Client: Which surface of the target does this nanobody cover?

Consultant: The target is human ferredoxin-fold anticodon-binding domain-containing protein 1 (FDXACB1). The modelled site spans one helix, the loop and strand that follow it, and part of a second helix. All structures and outcomes here are computed, and none is confirmed by experiment.

Client: The target sequence is: LYPPCYVHDVSFWIDQKKGFDELEFHTVARAVSQDTIISIQFLSRFQHPKTQQVSLCYRLTYQTCDKALTQQQVASMQSQFRKEIQQHLYVIPR

The starting nanobody, numbered sequentially rather than by an antibody scheme, is: QVQLVESGGGLVQPGGSLRLSCAASGFTFSSYAMYWVRQPPGKGLEWVSGISSSGSTIYYADSVEGRFTIIRDNDKKMVYLQMTSLKTEDTAVYYCARDTYTYTYEGSVRTATWTFQYEGQGTQVTVSS

Computed backbone of the complex, before any changes:
Amino acid sequence: LYPPCYVHDVSFWIDQKKGFDELEFHTVARAVSQDTIISIQFLSRFQHPKTQQVSLCYRLTYQTCDKALTQQQVASMQSQFRKEIQQHLYVIPR
Amino acid sequence: QVQLVESGGGLVQPGGSLRLSCAASGFTFSSYAMYWVRQPPGKGLEWVSGISSSGSTIYYADSVEGRFTIIRDNDKKMVYLQMTSLKTEDTAVYYCARDTYTYTYEGSVRTATWTFQYEGQGTQVTVSS
């Protein structure tokens, strides 16, 4: 059987004045997870009709070939990733 | 062609310091995140440190945090790794690497898949009494 695969989405409001740097987003994901996040999928962009705020949603897939991942390890990486993007990319988690 | 040339390695005693350099050419250096990875004797590659294209985001592996500093100079197209408080377990060939993303598209949905690209021979760091 194949190693378990975990999928978690992350959504956040961006700072439109500073902009969103997708390359830094990918850099943060790599830094938090090393090689454990194997793909990042852009899902959607939403603009709030009243406030004009823009949110983005991405899907992260966690898997390794040579180490067993646990749900707790993945949850920890996801939690750290959400914290790190807030700090480095000036986004507000949804 | 992408070229990454590492230098600055050598033999040091535990507790010593070294500064590694990586000269980059053949691509728009300021558009890419850069990384240091290492290969200890008889082992696979380990991620060591990364720095975003602008230099505003910096990360370290837990094993080197507090001892190593990654620096980039976009004008000179250089990446450095300042290593201090070196330990015998830091012995490895050190490589400079560039992130490369492969994008696939299905309608409006895009998926990024990560690859590291490293092209140099690396630079040997040996920490031994």

What does Met78→Thr + Thr100→Ile + Phe116→Tyr do?

Consultant: The starting design cannot be placed reliably on the target, so the old residues have no contacts to describe. The variant scores far above it and becomes the parent, the design that further mutations build on. Binder Tyr116 hydrogen-bonds to target Arg30 and Asp35 and rests against the latter, while Thr78 and Ile100 make no stable contact. The added hydroxyl plausibly suits those charged partners, but any of the three mutations could contribute.

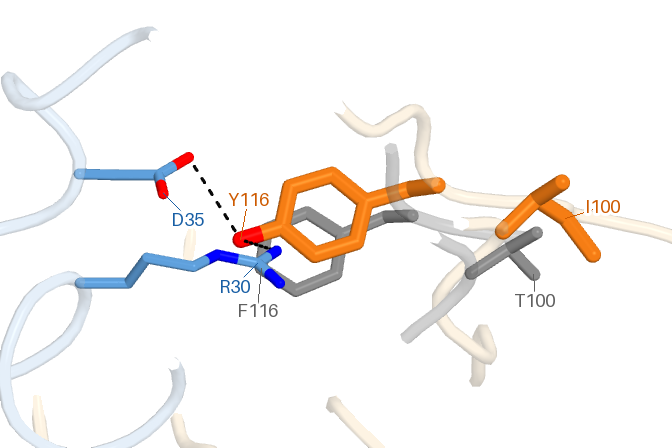
Phe116→Tyr and Thr100→Ile are shown with target Arg30 and Asp35, with old side chains gray, new ones orange and target residues blue. Each close-up shows one of several predicted models, with close polar atoms joined by dashes; some don't hold up in repeat predictions, and the text doesn't count them.

Client: What about Thr111→Gln?

Consultant: Binder Thr111 lies against target Gln41 and hydrogen-bonds to it. With glutamine, the modelled interaction gets much weaker, so the parent stays. No reliable pose remains, which suggests that short, branched threonine fits beside this target strand in a way that a longer polar chain cannot.

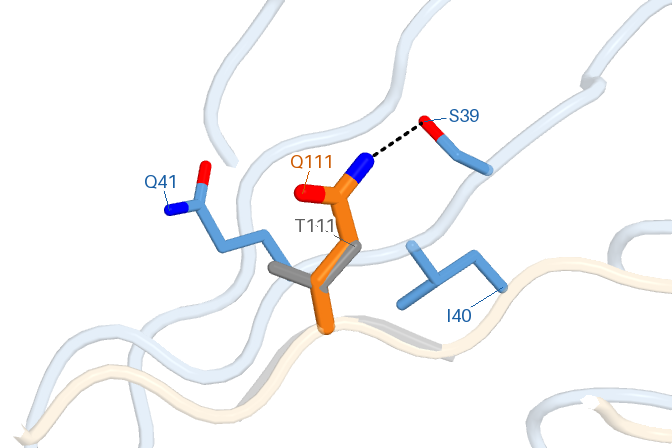
Thr111→Gln is shown with target Ser39, Ile40 and Gln41.

Client: And Ser54→Gly?

Consultant: Binder Ser54 only grazes target Glu24. Predicted affinity is about the same, and serine stays. Glycine has no lasting contact, and small gains and losses elsewhere appear to cancel.

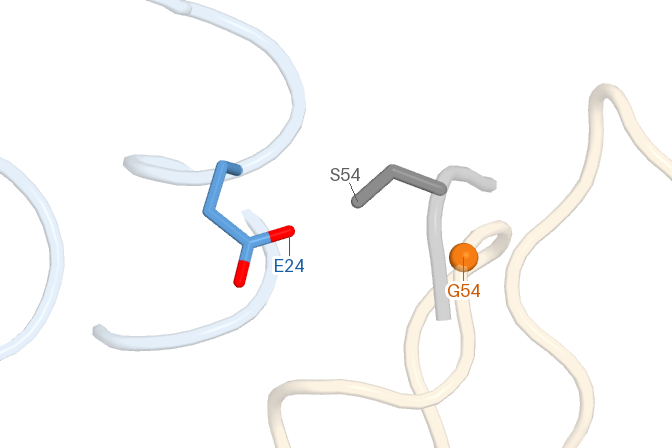
Ser54→Gly is shown with target Glu24.

Client: How does Gly44→Glu fare?

Consultant: Binder Gly44 does not engage the target. The variant scores level with the parent and is set aside. Glutamate finds no partner either, probably because it is too far away.

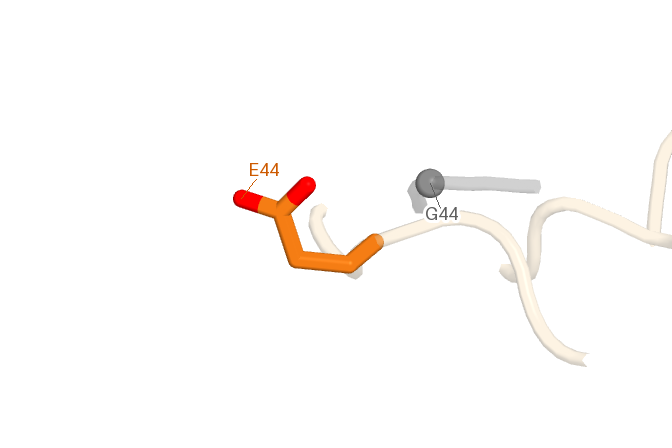
Gly44→Glu is shown, with no target residue close enough to draw.

Client: What happens with Ser53→Arg + Asp75→Ala?

Consultant: Neither original binder residue has a stable target contact. Predicted affinity increases slightly, making this the new parent. Arg53 forms a salt bridge with target Asp21, while Ala75 stays out of contact. A long, positive side chain reaching an acid is a plausible explanation, though neither mutation is tested alone.

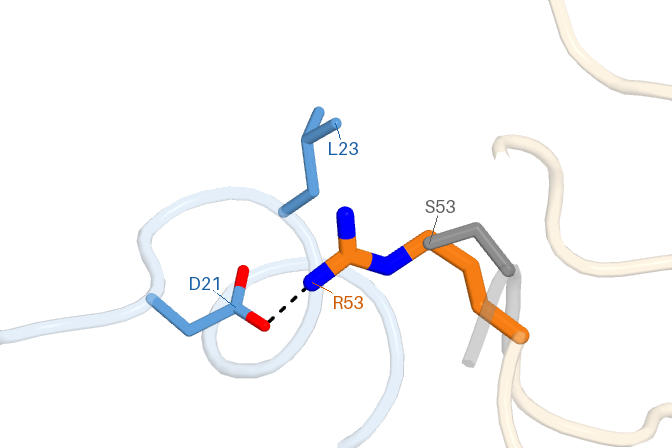
Ser53→Arg is shown with target Asp21 and Leu23.

Client: And Thr88→Pro?

Consultant: Binder Thr88 sits away from the interface. The modelled interaction is essentially unchanged, so threonine remains. Proline is also out of reach, and a lost contact between binder Trp47 and target Gln34 seems to cost little.

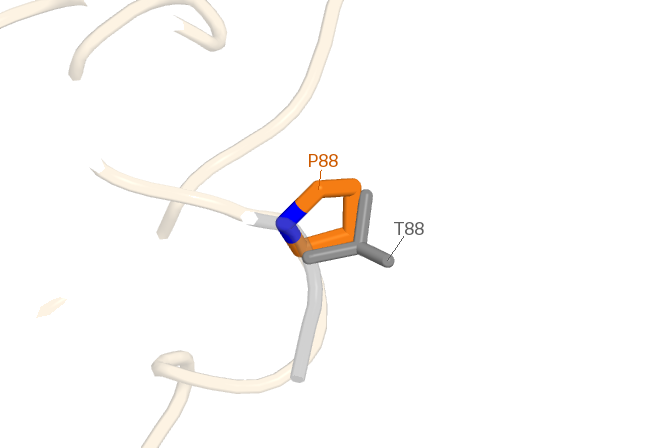
Thr88→Pro is shown, with no target residue nearby.

Client: What does Gly42→Glu + Thr57→Ile change?

Consultant: Binder Gly42 has no target partner, while Thr57 hydrogen-bonds to target Glu24 and leans on His88. Predicted affinity holds steady, and neither mutation is kept. Glu42 makes no contact, and Ile57 nestles against target Glu24, Val28 and His88. The broader packing may compensate for the missing hydrogen bond.

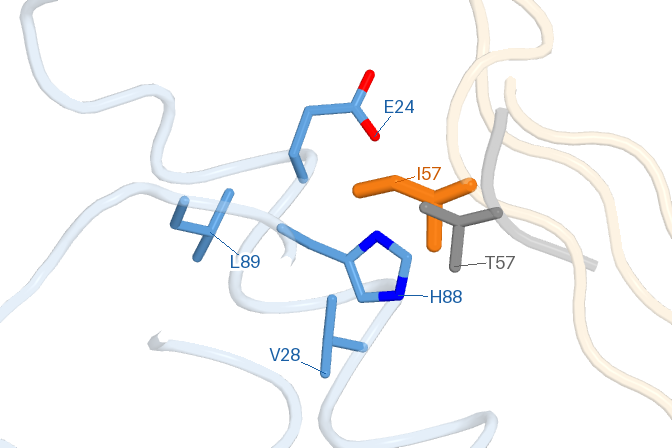
Thr57→Ile is shown with target Glu24, Val28, His88 and Leu89.

Client: How about Arg110→Phe + Trp114→Tyr?

Consultant: Binder Arg110 forms a salt bridge with target Glu22 and meets Phe42 through packing and a backbone hydrogen bond. Binder Trp114 lies across target Arg30 and the stretch from Ile37 to Ile40. The pair is expected to reduce affinity, so the parent stands.

Phe110 keeps the Phe42 contacts but loses the salt bridge. Tyr114 touches the same residues as tryptophan and adds hydrogen bonds to target His26 and the Ile38 backbone. Among the changes elsewhere, binder Tyr101 loses its hydrogen bond to target Arg30. The missing charge or the smaller ring may outweigh the new bonds, but their effects cannot be separated.

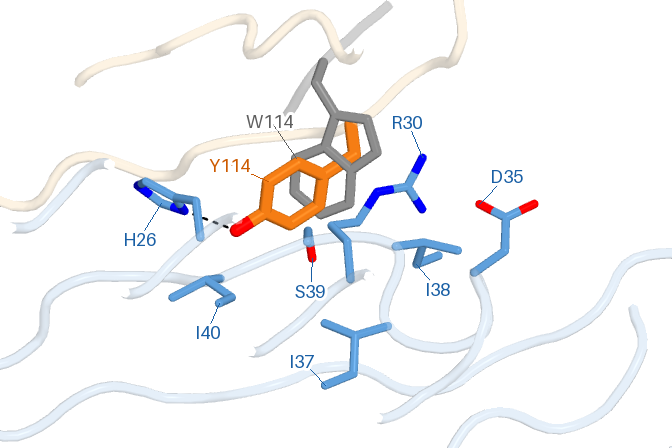
Trp114→Tyr is shown with target His26, Arg30, Asp35 and Ile37 through Ile40.

Client: What about Gly50→Thr?

Consultant: Binder Gly50 has no consistent contact with the target. Predicted affinity is much higher with threonine, and this variant becomes the parent. Thr50 itself merely brushes target Thr27, which does not explain so large a change. Elsewhere, binder Tyr59 gains packing against target Glu84, and binder Tyr60 and Asp62 gain backbone hydrogen bonds to target Gln34. Replacing a flexible glycine may settle this part of the nanobody against the target.

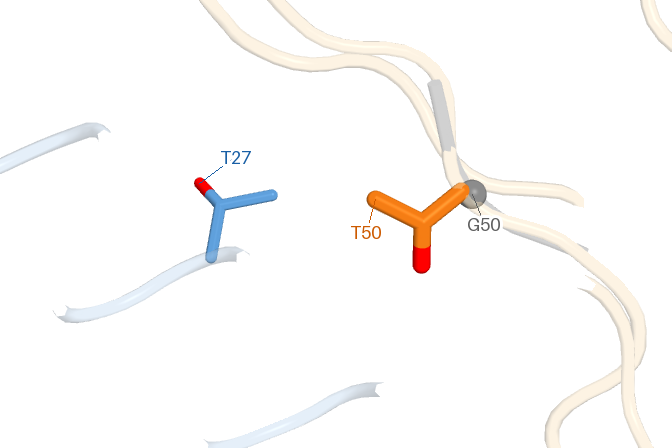
Gly50→Thr is shown with target Thr27.

Client: And Ser52→Asn + Arg53→Lys + Val93→Gln?

Consultant: Binder Ser52 just reaches target Glu24, binder Arg53 pairs with target Asp21 and touches Leu23, and binder Val93 has no partner. The variant scores about even with the parent and is not adopted. Asn52 packs against Glu24 and hydrogen-bonds to it, while binder Thr57 loses its own bond there. Lys53 keeps the salt bridge, suggesting that either positive residue serves, and Gln93 remains out of contact.

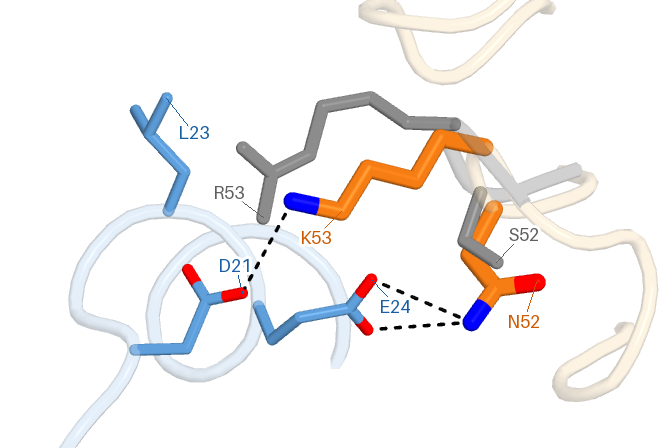
Arg53→Lys and Ser52→Asn are shown with target Asp21, Leu23 and Glu24.

Client: What does Ile71→Ser do?

Consultant: Binder Ile71 lies outside the interface. Predicted affinity hardly moves, and isoleucine stays. Serine makes no target contact either, and a new hydrogen bond from binder Tyr101 to target His26 brings no evident benefit.

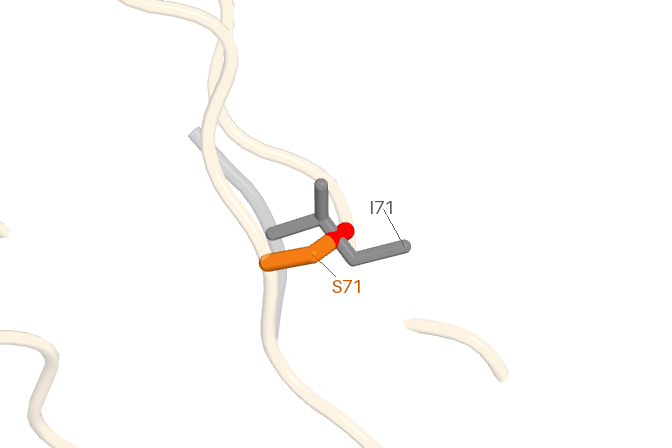
Ile71→Ser is shown, with no target residue within drawing range.

Client: How does Ala33→Thr compare?

Consultant: Binder Ala33 lightly touches target Thr27. The modelled interaction is about as strong as before, so the parent is retained. Threonine makes the same glancing contact, apparently finding no use for its hydroxyl at the interface.

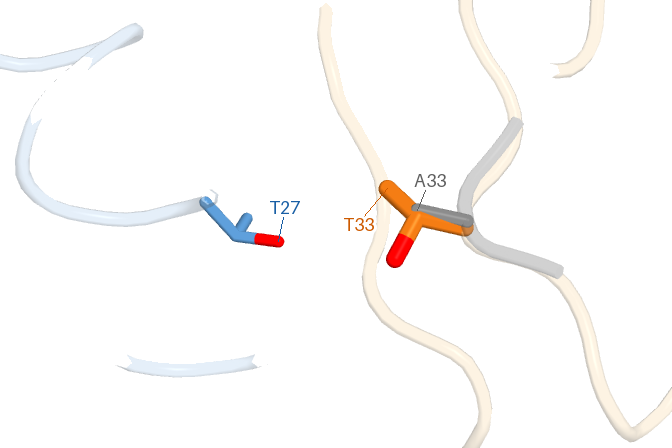
Ala33→Thr is shown with target Thr27.

Client: What about Ser52→Asn + Thr57→Asn?

Consultant: Binder Ser52 skims target Glu24, while binder Thr57 hydrogen-bonds to that glutamate and rests on target His88. Predicted affinity is similar, and neither mutation carries forward. Both asparagines hydrogen-bond to Glu24, and Asn57 also bonds to His88. However, binder Tyr59 loses its packing against target Val28, Val32 and Glu84, which may offset the polar gains.

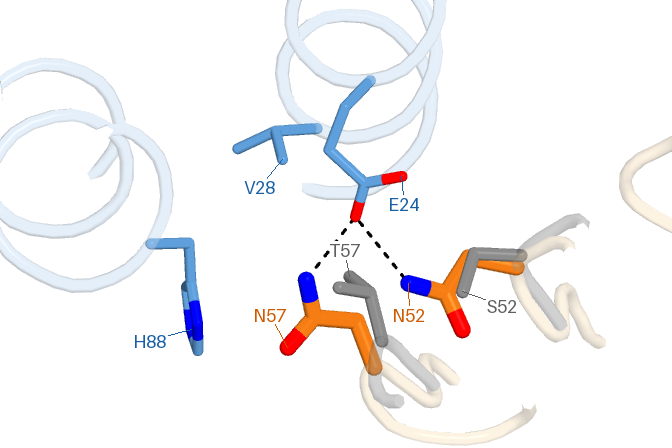
Thr57→Asn and Ser52→Asn are shown with target Glu24, Val28 and His88.

Client: And Ile71→Ser + Thr91→Ala?

Consultant: Neither binder residue engages the target. The variant scores on a par with the parent, which stays. The replacements also make no contact, as their distance from the site would suggest.

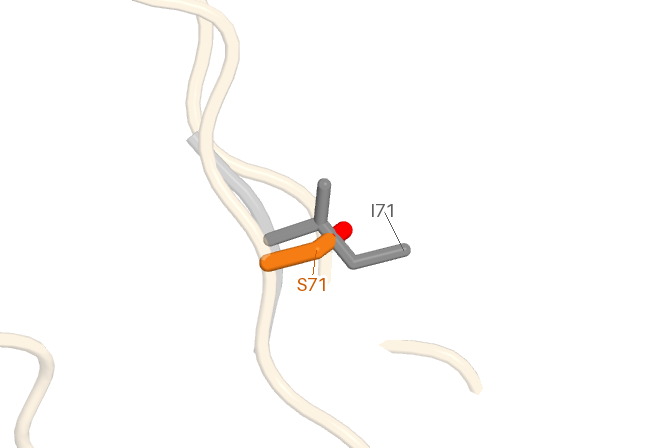
Ile71→Ser is shown, with no target residue close by.

Client: Which design is best overall?

Consultant: The one carrying Gly50→Thr + Ser53→Arg + Asp75→Ala + Met78→Thr + Thr100→Ile + Phe116→Tyr. It scores far above the start, and its interface is predicted with confidence.

Its sequence is: QVQLVESGGGLVQPGGSLRLSCAASGFTFSSYAMYWVRQPPGKGLEWVSTISRSGSTIYYADSVEGRFTIIRDNAKKTVYLQMTSLKTEDTAVYYCARDIYTYTYEGSVRTATWTYQYEGQGTQVTVSS

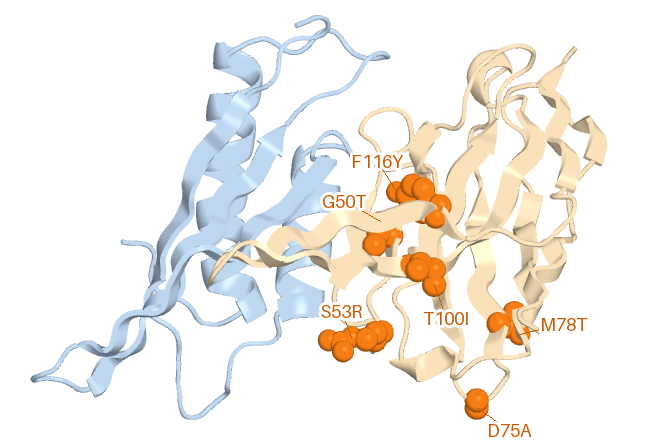
The whole final complex is shown with the target pale blue, the binder pale orange and side chains that differ from the start as orange spheres.

Client: So what does this target want from a binder?

Consultant: The predictions favor a binder segment running along the target's strand, with backbone hydrogen bonds from binder Arg110 and Ala112 to target Phe42 and Ile40, respectively. Along that segment, they favor a positive charge at 110 for target Glu22, a compact threonine at 111 for Gln41, a broad aromatic ring at 114 over Arg30 and Ile37 to Ile40, and tyrosine at 116 for Asp35. Of these, only position 111 is tested alone.

On the helix, target Arg30 is held by binder Tyr35, Asp99 and Tyr101, while binder Tyr59 spans both helices. Threonine is strongly favored over glycine at binder position 50, probably for an indirect reason. A positive residue at 53 facing target Asp21 may add a little, and position 57 appears to accept polar or nonpolar side chains.

The predictions argue against glutamine at 111 and against Arg110→Phe + Trp114→Tyr. They also offer little reward for most changes far from the site, or for extra hydrogen bonds that come at the expense of existing contacts.